The target was the YpoC-like domain-containing protein from Sporosarcina: MDNSKPTVTKDQIMPYFDKWESLKPEIQQLYDLKQPNASEWMIIAIANYEELLQACAPVGGSDRRTKMEPLNGEERLQFIKDKLISPFALIQLSLLYTELRKKVSRFITN

The starting antibody Fv had a heavy chain (HC) and a light chain (LC), each numbered sequentially: VH: EVQLVESGGGLIQPGGSLRLSCAASGFTFRVYDMSWVRQAPGKGLEWVSVIDNSRYTYYADSVKGRFTISRDNSKNTLYLQMSSLRAEDTAVYYCARILNPKDRYWGQGTMVTVSS VL: DIQMTQSPFTLSASVGDRVTITCRASQSIGNRLNWYQQKPGKAPKLLIYAASNLQSGVPSRFSGSESGTDFTLTISSLQPEDFATYYCQQGPLIRETFGQGTKVEIK

In silico complex, binder last:
Amino acid sequence: MDNSKPTVTKDQIMPYFDKWESLKPEIQQLYDLKQPNASEWMIIAIANYEELLQACAPVGGSDRRTKMEPLNGEERLQFIKDKLISPFALIQLSLLYTELRKKVSRFITN
Amino acid sequence: EVQLVESGGGLIQPGGSLRLSCAASGFTFRVYDMSWVRQAPGKGLEWVSVIDNSRYTYYADSVKGRFTISRDNSKNTLYLQMSSLRAEDTAVYYCARILNPKDRYWGQGTMVTVSS
Amino acid sequence: DIQMTQSPFTLSASVGDRVTITCRASQSIGNRLNWYQQKPGKAPKLLIYAASNLQSGVPSRFSGSESGTDFTLTISSLQPEDFATYYCQQGPLIRETFGQGTKVEIK
Repeated sequence: MDNSKPTVTKDQIMPYFDKWESLKPEIQQLYDLKQPNASEWMIIAIANYEELLQACAPVGGSDRRTKMEPLNGEERLQFIKDKLISPFALIQLSLLYTELRKKVSRFITN
Repeated sequence: EVQLVESGGGLIQPGGSLRLSCAASGFTFRVYDMSWVRQAPGKGLEWVSVIDNSRYTYYADSVKGRFTISRDNSKNTLYLQMSSLRAEDTAVYYCARILNPKDRYWGQGTMVTVSS
Repeated sequence: DIQMTQSPFTLSASVGDRVTITCRASQSIGNRLNWYQQKPGKAPKLLIYAASNLQSGVPSRFSGSESGTDFTLTISSLQPEDFATYYCQQGPLIRETFGQGTKVEIK
């Protein structure tokens, strides 16, 4: 096993970004309509973000999650979890996804 | 009151086909990832397949090409189409809703027996 | 693929014993490991989530810990109702994976 060449493939991570892109406009609409179930959808989007972070971490004993994680990501994610009633949570989660996409783009292989 | 009820199990000969169903209630079905896990008599749990709320499906190598997971969000129902059944597919099949560790629910299971 | 290696396969114990079950992941999974209890003819029941958090309604004699890729389930004083099979389970990193199980038997 070659641990000196950490990479992520497009097939490994693109399903997570595709799921986010499908969820985001629906969550926005639920907040716009003041639907209380927006929180349920946000929880799903947060879980997807957490799995995506795990998928971006290299295997083989090195934890690269911190290097891929957006700045202050853990603290920001906890704020989002604490504020699910507010549509501000969606804005903050969207920023985390965007920042993660930018960071990981340098390591994607086909 | 999340409920998952599996059905469609039974006795089938090798090479045969069955379709399992999982009726879901008590939650917004269409936004959750859904999974099938099986357990052969006297053996451990084996993940079979997962379908997310989008179009992505994933299969264990042991069933790839023979089993198809699908969902009908209008009926709140998860399906597992099984074909080319083998004796080693004999198991109790569980439907599961998955999100995070605390929010994982299982059905009671349905028995599939593949025998001559 | 992530493999979960669970040990021991079978464990004989008496009521009151301290029982320790170990699960090793083939790669880093953070704290994304759960422990389930299963009795014959029943679906698995969640005991511990995120490596060390006790699920609501589960007795405090159950506990979980982690060190790197090694995870441990401990029953501090085995009770008659604890004779069952225990599974570790890694939540999906695309797929979920179960350990082979540990059957806890009387004596």

All structures and outcomes here were computed predictions, and none was confirmed by experiment.

The first mutant combined HC Val31 to Lys, HC Tyr32 to Val and LC Leu93 to Arg, and it ranked lower than the starting design, which served as the reference. It added two positive charges and removed an aromatic ring. Neither antibody was placed reliably on the target, so contacts could not explain the result.

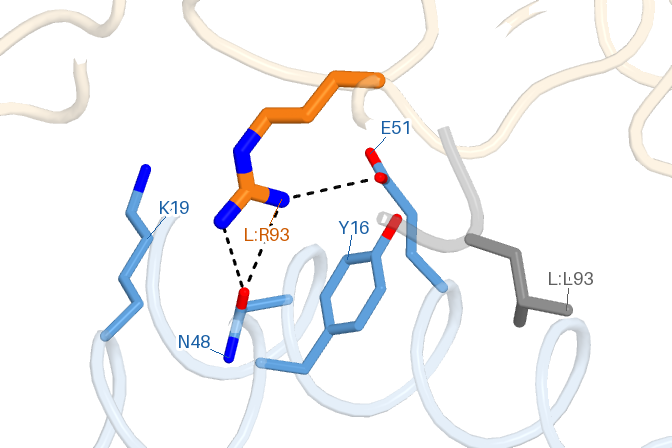
LC Leu93 to Arg near target Tyr16, Lys19, Asn48 and Glu51, with the old side chain in gray, the new one in orange and target residues in blue. Dashes in these pictures mark polar contacts in a single prediction; only those that persist from model to model count as bonds in the text.

HC Leu99 to Trp, in CDR-H3, was predicted to be harmful. The position stayed hydrophobic but took on a much larger, flat side chain. Bulk may have been the problem, although the binding mode remained too uncertain to show a clash.

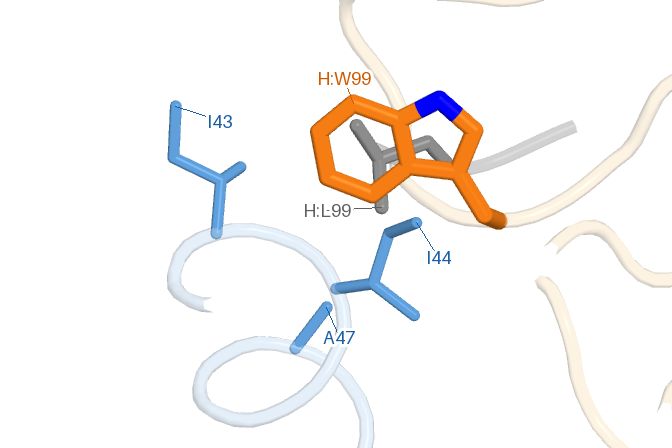
HC Leu99 to Trp beside target Ile43, Ile44 and Ala47.

With LC Ile94 to Val, predicted binding was weaker than for the reference. This CDR-L3 mutation trimmed a single carbon from a branched side chain, and there was no dependable pose in which to trace the effect.

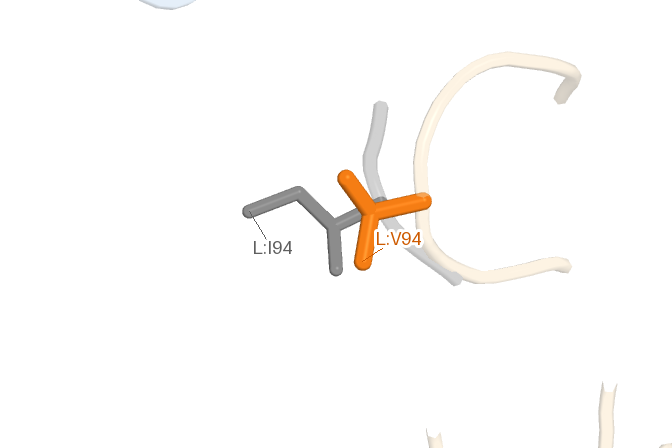
LC Ile94 to Val, with no target residue close enough to draw.

A mutant carrying HC Arg30 to Ser, HC Leu99 to Phe and HC Asn100 to Ser was less likely to bind, by the model. CDR-H1 lost a positive charge, while CDR-H3 gained a ring and lost an amide. The antibody's placement stayed unresolved, and the three effects could not be separated.

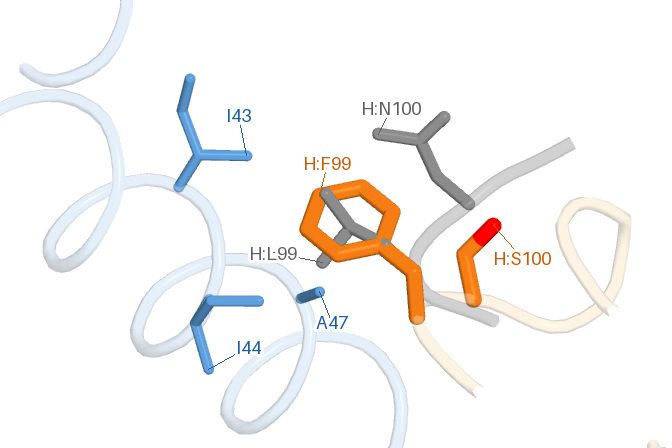
HC Leu99 to Phe and HC Asn100 to Ser, with target Ile43, Ile44 and Ala47.

On its own, HC Leu99 to Phe ranked lower than the reference. Again no contacts could be trusted, but both aromatic replacements had now fared worse than leucine, suggesting that this position preferred a smaller, aliphatic side chain.

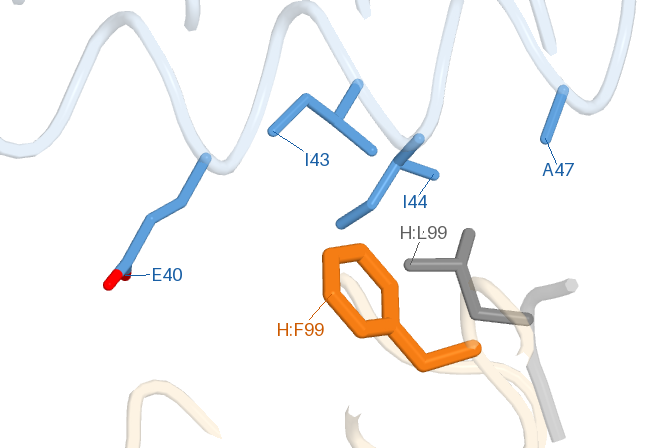
HC Leu99 to Phe near target Glu40, Ile43, Ile44 and Ala47.

Together, HC Asn53 to Asp, HC Asn100 to Ser and LC Glu96 to Ala weakened predicted binding. They put a negative charge into CDR-H2, shortened a polar side chain in CDR-H3 and took a negative charge out of CDR-L3. Without a credible model of the complex, the cause remained open.

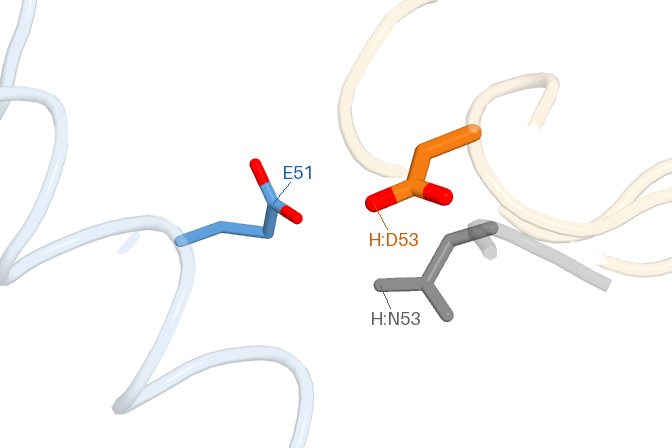
HC Asn53 to Asp, shown with target Glu51.

The combination of HC Arg30 to Leu, HC Val31 to Leu and HC Tyr56 to Trp was predicted to be harmful. Extra hydrophobic surface can help when it meets a matching patch, but these additions to CDR-H1 and CDR-H2 did not settle the antibody on any site.

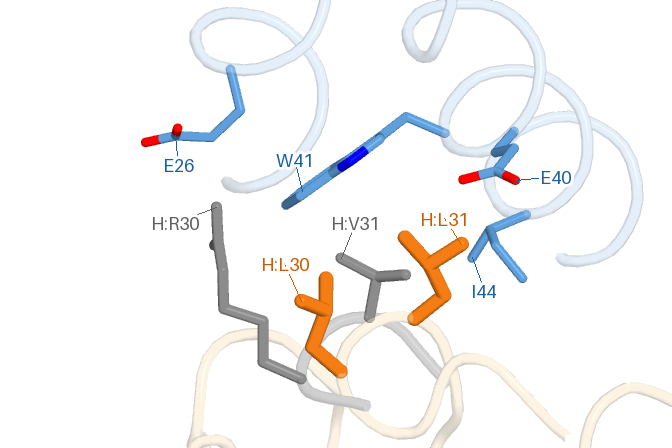
HC Arg30 to Leu and HC Val31 to Leu, with target Glu26, Glu40, Trp41 and Ile44.

HC Asp33 to Trp, LC Gln27 to Phe and LC Ile94 to Phe gave a mutant that ranked lower, leaving the starting design as the reference. Large aromatic side chains entered three loops at once, one of them in place of an acid. The pose was still uncertain, and no single mutation could be blamed.

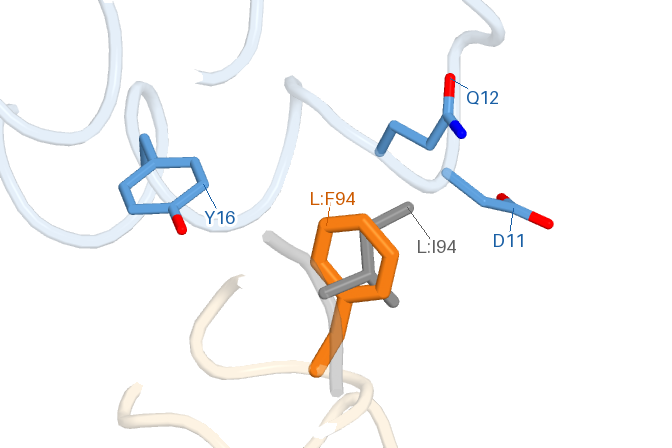
LC Ile94 to Phe near target Asp11, Gln12 and Tyr16.

HC Val31 to Pro made the antibody more likely to bind, by the model, and this mutant became the reference. Whereas the valine design had no well-defined placement, the proline in CDR-H1 rested against target Trp41 and Ile44. Proline offers a compact, nonpolar ring that sits well on aromatic side chains, and it also restricts the backbone. Either property could have helped seat the loop on this hydrophobic patch of a target helix.

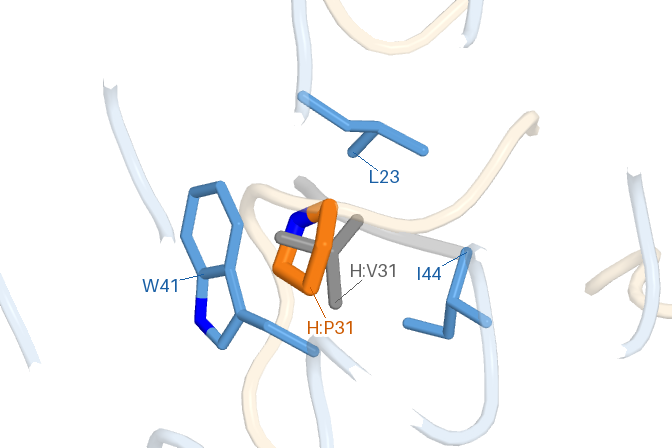
HC Val31 to Pro beside target Leu23, Trp41 and Ile44.

Predicted binding was weaker after LC Arg32 to Tyr. In the reference, this CDR-L1 arginine lay against target Gln54 and Ala55, and with tyrosine the complex was no longer predicted with confidence. A rigid, neutral ring may have been a poor substitute for a flexible, charged chain at that spot.

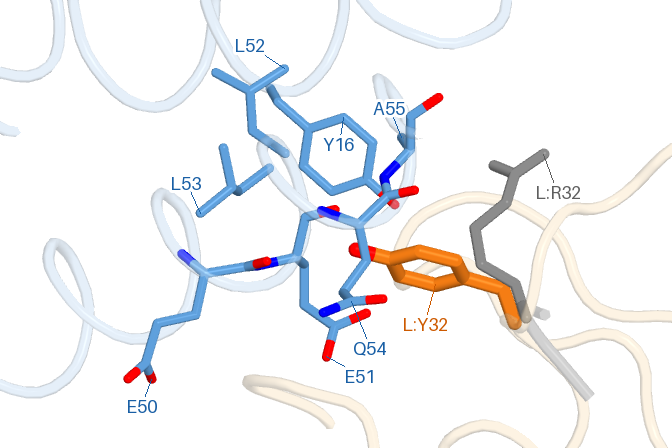
LC Arg32 to Tyr, with target residues including Tyr16, Glu51, Gln54 and Ala55.

A mutant with HC Tyr32 to Phe, HC Asn53 to Gly and HC Pro101 to Tyr ranked below the reference. Beforehand, HC Tyr32 had leaned on target Ile44, HC Asn53 had formed a hydrogen bond with target Ser22, and HC Pro101 had just grazed target Glu51. The mutant had no reliable pose. Losing the asparagine's amide was one plausible cause, but the other two mutations could equally have contributed.

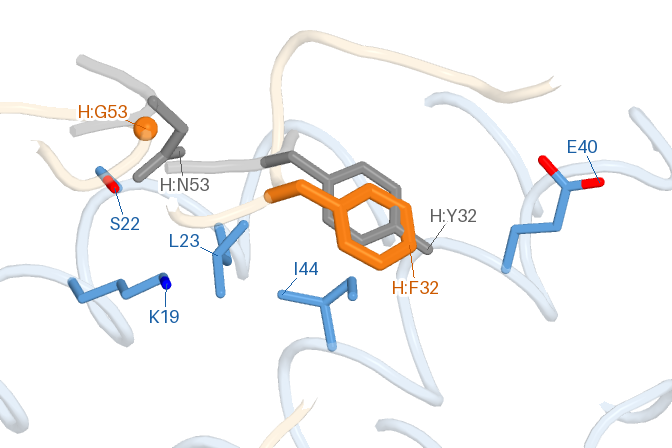
HC Tyr32 to Phe and HC Asn53 to Gly, with target Lys19, Ser22, Leu23, Glu40 and Ile44.

LC Arg32 to Phe was predicted to be harmful. The arginine's contacts with target Gln54 and Ala55 again gave way to an uncertain placement. Since rings with and without a hydroxyl both ranked lower, the position probably benefited from arginine's reach, flexibility or charge.

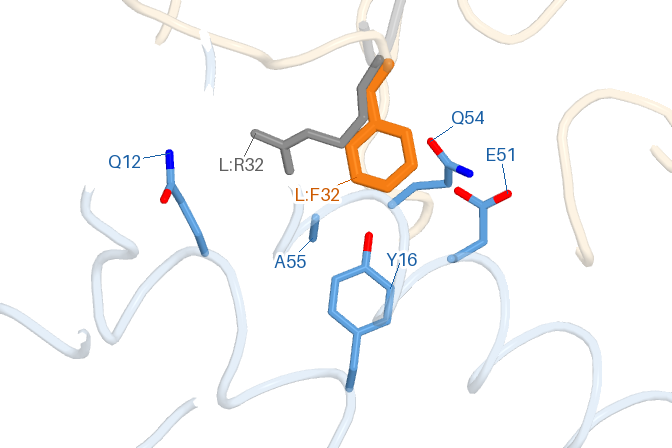
LC Arg32 to Phe near target Gln12, Tyr16, Glu51, Gln54 and Ala55.

With HC Pro101 to Asn, predicted binding was stronger, and the mutation joined HC Pro31 in the reference. The proline at 101 had only brushed target Glu51, and the asparagine made no consistent contact at all. The gains appeared in other loops: HC Thr28 met target Trp41, HC Arg55 formed a salt bridge with target Asp18, and HC Tyr56 settled against target Pro15. The benefit therefore seemed indirect, perhaps because a less constrained CDR-H3 let its neighbours fit more closely.

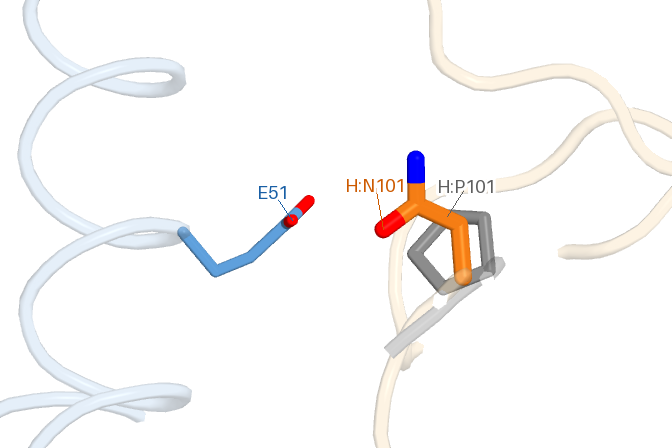
HC Pro101 to Asn, shown with target Glu51.

HC Pro31 to Trp ranked far lower than the reference. The proline had nestled against target Trp41 and Ile44, whereas the tryptophan mutant could not be placed convincingly. Hydrophobicity alone was apparently not enough. Given that valine had also done worse than proline, the site seemed to favor proline's particular shape or its hold on the backbone.

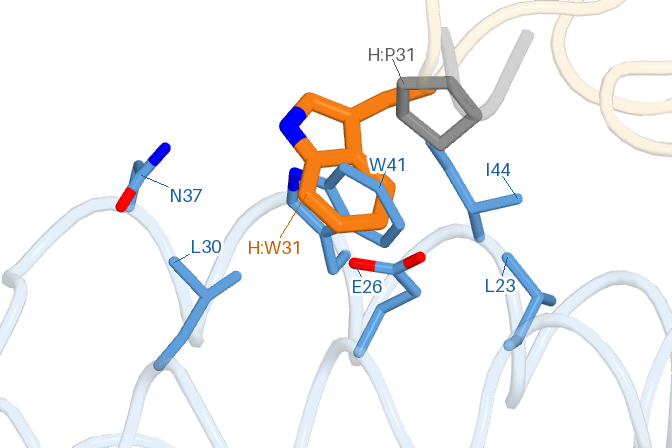
HC Pro31 to Trp among target Leu23, Glu26, Leu30, Asn37, Trp41 and Ile44.

Combining HC Tyr56 to Arg, LC Gly30 to Ser and LC Glu96 to Ile strengthened predicted binding, and all three were kept. LC Gly30 had made only glancing contact with target Gln54, while the serine lay against target Gln12 and hydrogen-bonded to it, as suits a small polar residue beside an amide. HC Tyr56 had touched target Pro15 and Asp18, with a hydrogen bond to the latter, but the arginine found no lasting partner. LC position 96 had no stable target contact before or after.

The antibody also shifted on the target. Target Lys19 gained a backbone hydrogen bond with HC Pro31 and a contact with HC Leu99, and its packing against HC Asn53 was replaced by a hydrogen bond. HC Tyr32 lost a hydrogen bond to target Glu40, and HC Arg55 lost its salt bridge to target Asp18. The improvement may have come from this rearrangement as a whole, and it could not be credited to any one mutation.

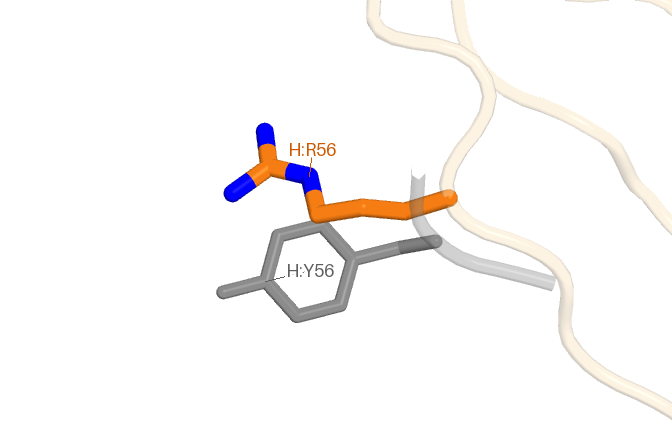
HC Tyr56 to Arg, with no target residue near enough to be shown.

The best design carried HC Val31 to Pro, HC Tyr56 to Arg, HC Pro101 to Asn, LC Gly30 to Ser and LC Glu96 to Ile. It ranked far higher than the start, and its interface was predicted with moderate confidence.

Its sequence was: VH: EVQLVESGGGLIQPGGSLRLSCAASGFTFRPYDMSWVRQAPGKGLEWVSVIDNSRRTYYADSVKGRFTISRDNSKNTLYLQMSSLRAEDTAVYYCARILNNKDRYWGQGTMVTVSS VL: DIQMTQSPFTLSASVGDRVTITCRASQSISNRLNWYQQKPGKAPKLLIYAASNLQSGVPSRFSGSESGTDFTLTISSLQPEDFATYYCQQGPLIRITFGQGTKVEIK

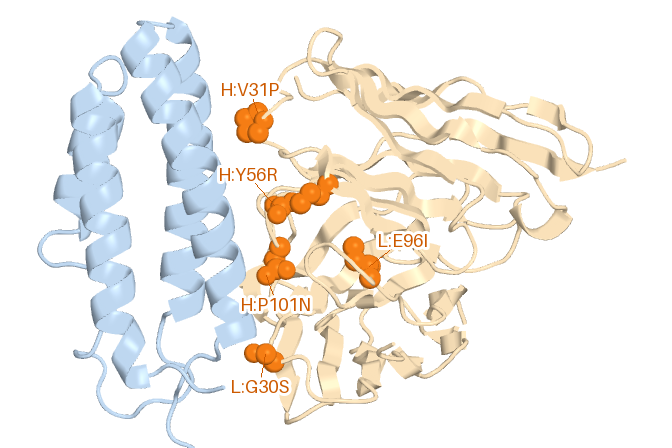
The whole final complex, with the target in pale blue, the antibody in pale orange and side chains that differ from the start as orange spheres.

Overall, the predictions favored a binder that covered the target's helical Trp41 and Ile44 patch with closely fitting side chains. Proline at HC 31 touched both residues and had the clearest support from single mutations. Around it, HC Thr28 and Arg30 lay against target Trp41, while HC Tyr32 and the aliphatic HC Leu99 covered target Ile44.

The rest of the modelled interface was largely polar, although most of its pairings were never tested singly. Opposite charges joined HC Arg30 to target Glu26 and HC Asp33 to target Lys19, which also bonded to HC Asn53. In CDR-H3, HC Asn100 hydrogen-bonded to target Asn48 and HC Asn101 to target Tyr16, while HC Asn101 and Lys102 made backbone hydrogen bonds with target Glu51. Hydroxyl and amide residues suited the target's glutamines, with LC Ser30 and Asn31 at target Gln12, and LC Tyr49 and Asn53 at target Gln54. LC Arg32 rested against target Asp11.

The predictions disfavored tryptophan at HC 31 and aromatic rings at LC 32 and HC 99, the latter tested only in the starting design. They preferred proline at HC 31 but asparagine over proline at HC 101, so the value of a rigid residue appeared to depend on where it sat.